Q: The target is an HTH araC/xylS-type domain-containing protein from Paenibacillus: MMVTTTLETEVENRGQIKLTGKHQQIVDTMLRHINQHYMEPNLSVETLVDITGLSTNYVRRVFKAATSQSFSEYTARLRFQKVKELLTETDLPAVRIGERVGFINSSYFYVSFKKFTGKTPDLYRKHYKEATN

The starting binder is a nanobody: QVQLVESGGGSVQPGESLRLSCQASGRTDNIHILAWYRQAPGKQRELVARISVLGFTVYGDSAWGRFTISRDNTRNTVYLQMTSLNVEDTAVYYCNGIDIDLDSDKPPIDYWGRGTQVTVSS

Where do they meet?

A: Mainly along the target's helical stretch from R61 to T67 and the loop residues around L19 and S68. The binder's CDR1 lies by target L19 and A65, CDR2 by target A66 to Q69, and CDR3 by target R61. Numbering is sequential along each chain, not an antibody scheme. All structures and effects on binding are computed by a model rather than measured.

Q: What does F56H+D101Q do?

A: Binder F56 rests against target L31 and T67 and makes a backbone hydrogen bond to S68, while binder D101 makes one to target R61. The design scores level with its parent, the best design so far, and is not kept. H56 touches target L7 and T67, Q101 retains the backbone bond, and binder D103 gains a hydrogen bond to target Y58. Gains and losses may cancel.

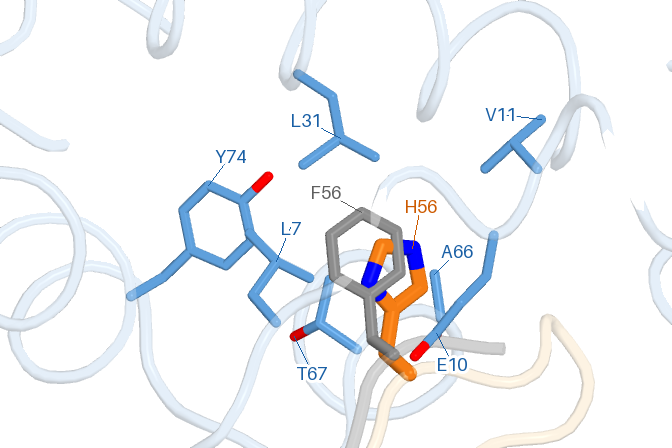
F56H, with the old side chain gray, the new one orange, and target residues including L7, L31 and T67 blue. Throughout, dashed lines are the polar contacts of just the one model drawn; the description keeps to bonds found in a majority of the models.

Q: And D105F+K106G, in CDR3?

A: D105 only grazes target R61, and K106 has a backbone hydrogen bond to it. The pair is predicted to be tolerated, without gain, so the parent stays. F105 finds no lasting partner, and G106 keeps the bond, which evidently needs no lysine side chain.

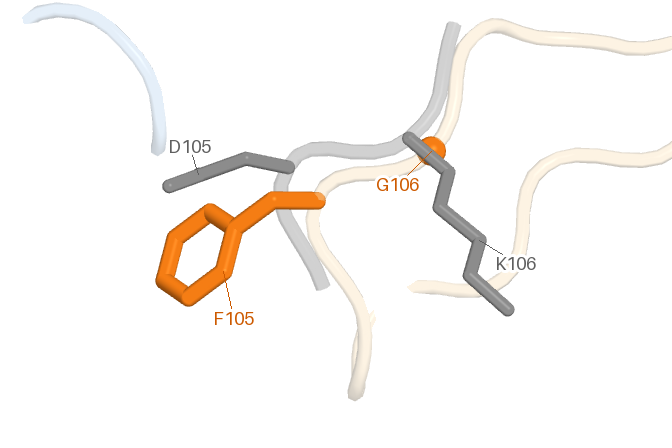
D105F+K106G, with no target residue near enough to draw.

Q: What about larger aromatics in CDR2, L54W+V58Y?

A: L54 contacts target L7, L19 and A66, and V58 contacts target Q69. The design scores about the same, leaving the parent in place. W54 spreads over target I17, K18, L19, H23 and A66, and the new tyrosine reaches target Q69, E73 and R77. Touching more residues does not by itself improve the prediction.

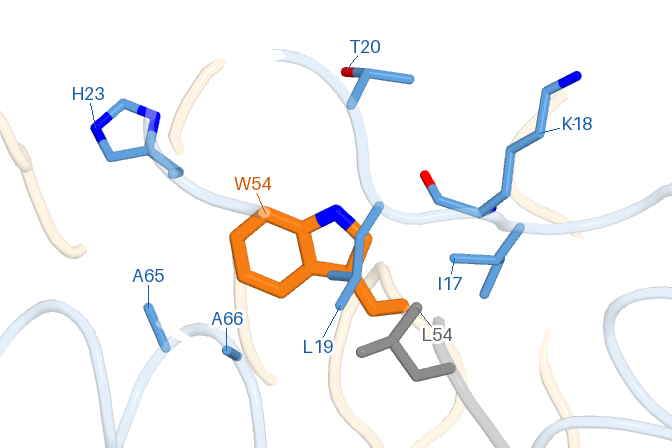
L54W among target I17, K18, L19, H23 and A66.

Q: How does T28I+D29E fare?

A: Both CDR1 residues brush target I17, and T28 also brushes target Q16. The change is computed to be favorable, and this design becomes the parent. I28 now packs against target I17, while E29 remains peripheral. A hydrophobic contact between isoleucines is a plausible reason, though neither mutation is tested alone.

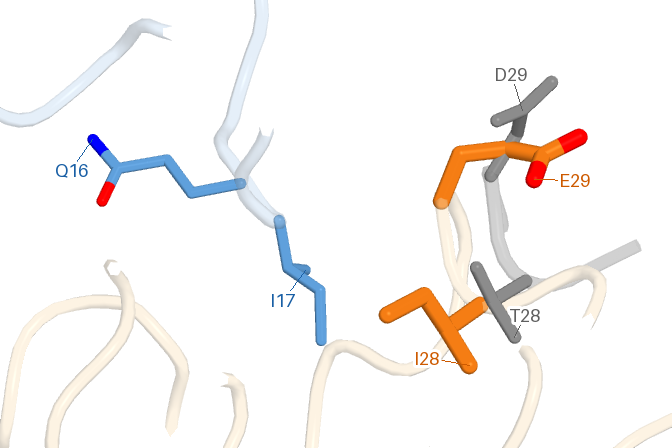
T28I+D29E beside target Q16 and I17.

Q: What happens with R50Y+F56Y?

A: In CDR2, R50 lies against target S68 and hydrogen-bonds to its backbone, close to the like charge of target K64. F56 contacts target L31, T67, Y74 and S68. The design scores far below the parent and is dropped. No reliable pose emerges, so contacts cannot explain the loss or assign it to either tyrosine.

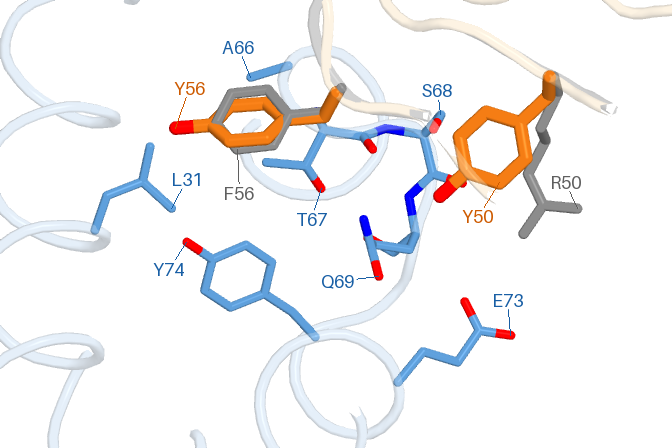
R50Y+F56Y overlaid on the parent's pose, near target L31, T67, S68, E73 and Y74.

Q: And H32Y on its own?

A: H32, in CDR1, sits against target L19 and A65. The mutation is predicted to be advantageous and is carried forward. Y32 has the same partners, and its larger ring may cover these nonpolar side chains better. CDR3 contacts also shift, and may contribute: target R61 gains packing from binder I100, a backbone bond from L102 and a salt bridge from D105, while losing its bond with K106.

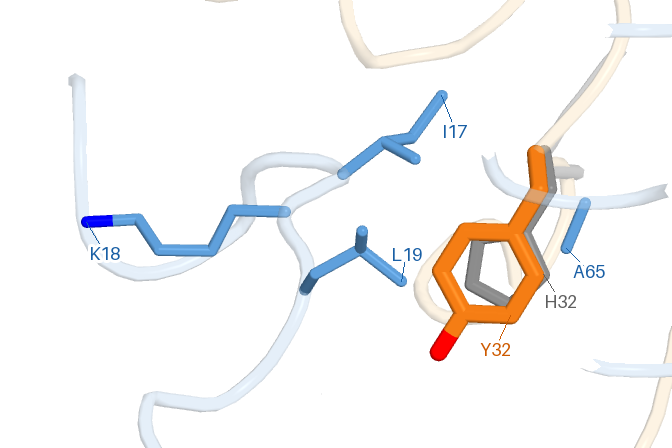
H32Y beside target I17, K18, L19 and A65.

Q: What does R50Y do alone?

A: In this parent, R50 bonds to the target S68 backbone and forms a salt bridge with target E73. The mutation is predicted to be severely damaging and is discarded. Y50 still leans on S68 but makes neither polar interaction. The lost hydrogen bond, or a poor fit of the bulky ring, may be responsible.

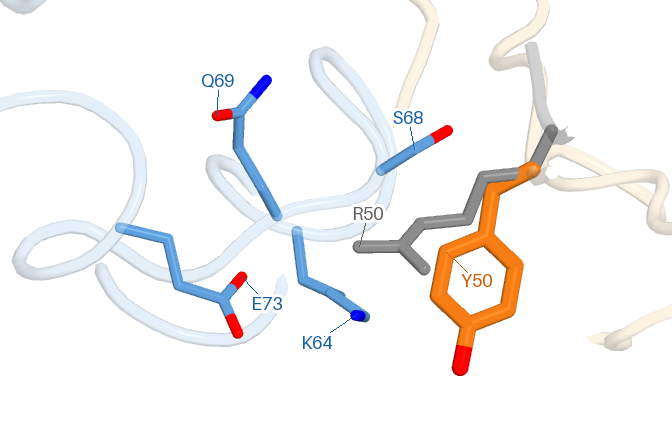
R50Y near target K64, S68, Q69 and E73.

Q: What about nearby S52V?

A: S52 hydrogen-bonds to the backbone of target A66 and nestles against T67 and S68. The change is computed to be strongly unfavorable, so serine stays. The variant has no dependable pose, but valine lacks the hydroxyl and adds a branch, which probably suits this close approach to the target backbone poorly.

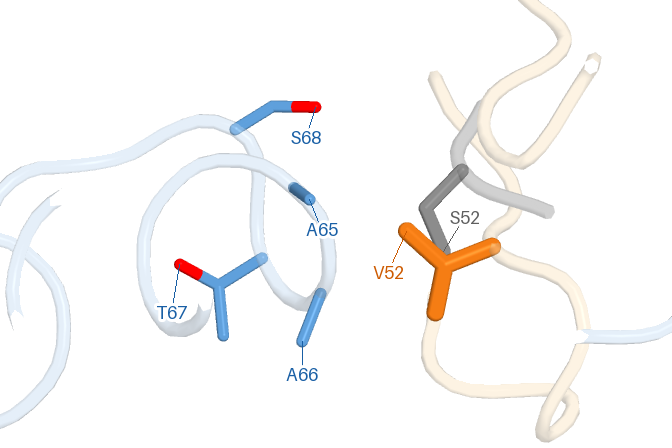
S52V beside target A65, A66, T67 and S68.

Q: How does I28L+D101N compare?

A: Here I28 only skims target G15 and I17, and D101 skims target R61. The result is computed to be neutral, and the parent is unchanged. L28 and N101 remain in light contact with target I17 and R61 respectively, so these similar side chains probably have little to disturb.

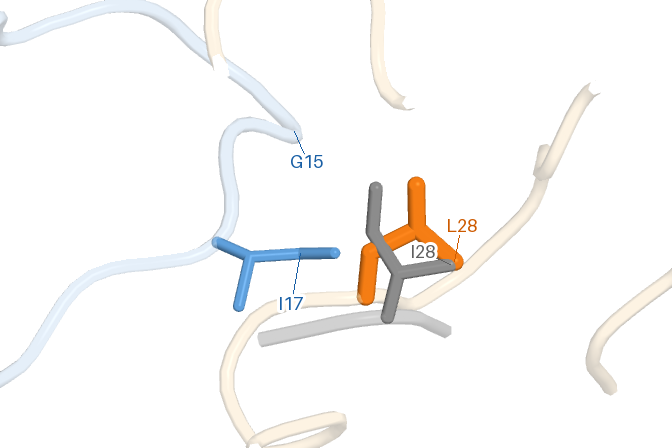
I28L near target G15 and I17.

Q: And L54I+F56Y?

A: L54 touches target L19, Q24 and A66, and F56 touches target L31, T67 and Y74. This design scores below the parent and is set aside. I54 loses target Q24, while Y56 keeps its neighbors and makes a backbone bond to target S68. Isoleucine's different branching or a hydroxyl near nonpolar surface could be the cost, but the two are not separated.

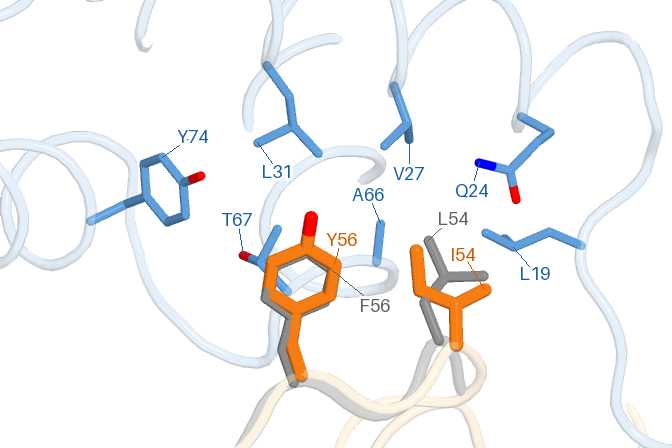
L54I+F56Y among target L19, Q24, L31, A66, T67 and Y74.

Q: What does R50H do?

A: R50 has its hydrogen bond to target S68 and salt bridge to E73, with target K64 close by. Histidine is predicted to be tolerated, though no better, so arginine stays. H50 lies against S68 and hydrogen-bonds to it, without the salt bridge or the like-charge pairing. Set beside tyrosine, this suggests that bonding to S68 matters more than charge.

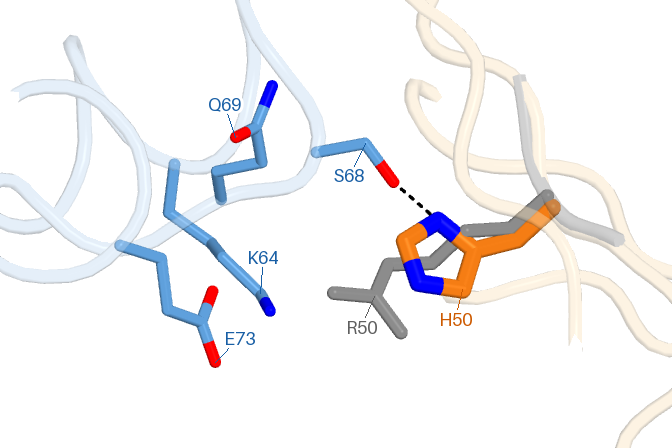
R50H near target K64, S68, Q69 and E73.

Q: What about Y32T+D101R?

A: Y32 covers target L19 and A65, while D101 hardly reaches target R61. The design scores far below the parent and is not kept. T32 retains only A65, and R101 makes a backbone bond to R61 as binder L102 loses its own. Binder R50 also loses its salt bridge. Uncovering target L19 could hurt, as could placing a positive charge near R61.

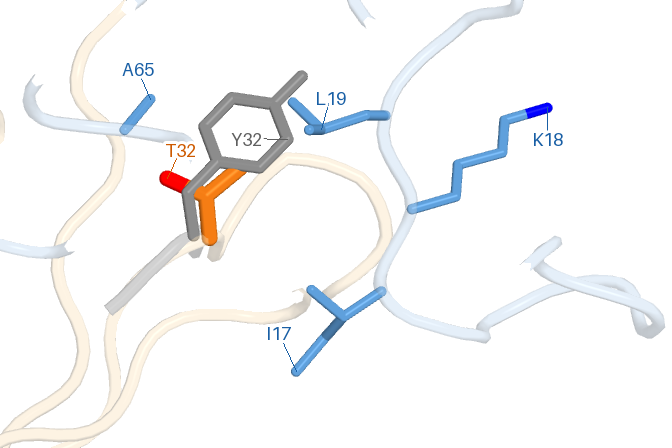
Y32T beside target I17, K18, L19 and A65.

Q: How does I33H+D105Y turn out?

A: I33, in CDR1, packs against target K64, A65 and S68, and D105 forms a salt bridge with target R61. The pair is computed to be unfavorable, and the parent stands. H33 hydrogen-bonds to the backbone of target K64 and A65, and Y105 rests on R61, but the salt bridges to target R61 and E73 disappear. The new bonds may not repay those losses.

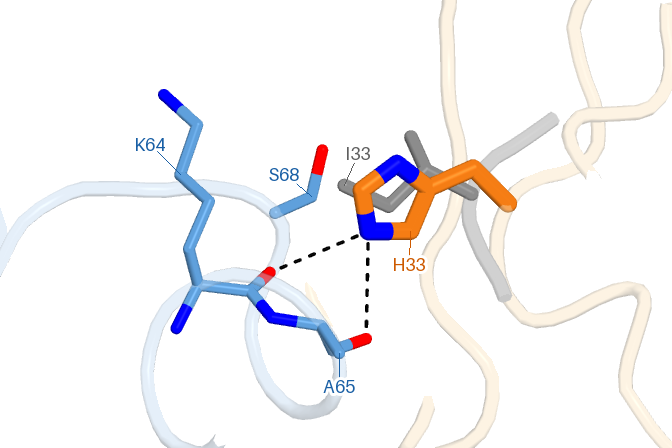
I33H beside target K64, A65 and S68.

Q: And L102I+S104Y?

A: L102 contacts target H23, R61 and V62, and both binder residues make backbone bonds to R61. The design scores above the parent and replaces it. Both bonds persist, I102 fits against target H23, Y58, V62 and A65, and binder D103 gains a salt bridge with target K22. The loop may sit more snugly, although neither mutation can be credited alone.

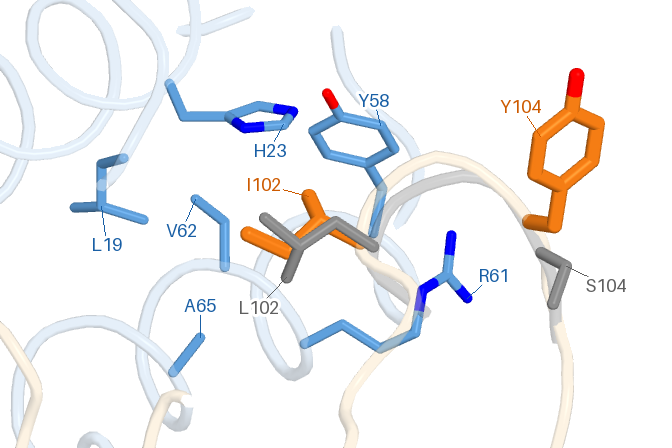
L102I+S104Y among target H23, Y58, R61, V62 and A65.

Q: What happens with D101L+Y104T?

A: D101 and Y104 each make a backbone bond to target R61. The pair is predicted to be damaging and is dropped. L101 and T104 keep those bonds, but R61 loses its backbone bond with binder I102 and its salt bridge with D105, engaging binder I100 instead. The replaced side chains may help indirectly by shaping the loop.

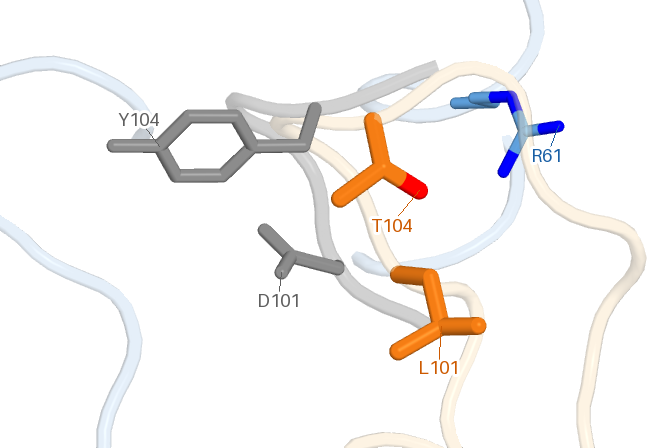
D101L+Y104T near target R61.

Q: Which design is best overall?

A: The one carrying T28I+D29E+H32Y+L102I+S104Y: QVQLVESGGGSVQPGESLRLSCQASGRIENIYILAWYRQAPGKQRELVARISVLGFTVYGDSAWGRFTISRDNTRNTVYLQMTSLNVEDTAVYYCNGIDIDIDYDKPPIDYWGRGTQVTVSS

It scores far above the start, with moderate confidence in its predicted interface.

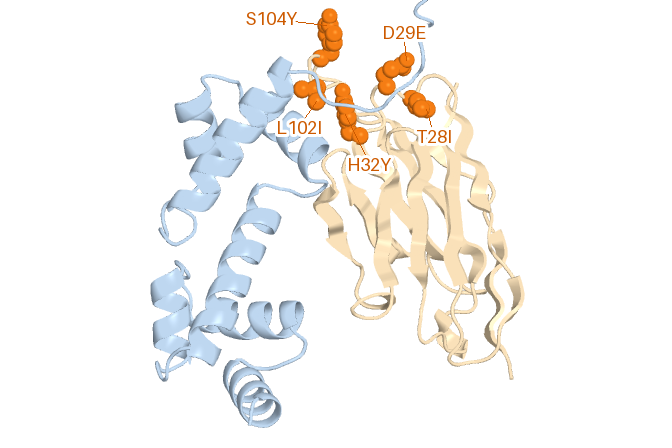
The final complex, with the target pale blue, the binder pale orange, and side chains that differ from the start as orange spheres.

Q: What does this target want from a binder?

A: In CDR2, the predictions favor a small hydrogen-bonding serine at 52 against the target A66 backbone, and arginine or histidine at 50 to bond with target S68. Binder L54 and F56 supply hydrophobic packing beside them. In CDR1, they favor tyrosine at 32 over target L19 and A65 and, less certainly, aliphatic residues at 28 and 33. In CDR3, the favored arrangement has a branched hydrophobic residue at 102 near target H23 and V62, backbone bonds to target R61, and aspartates at 103 and 105 facing target K22 and R61.

The clearest things to avoid are tyrosine at binder position 50 and valine at 52. The predictions also disfavor Y32T+D101R, I33H+D105Y, L54I+F56Y and D101L+Y104T, though only as pairs. Extra bulk at binder positions 54 and 58 together adds contacts with no predicted gain in binding.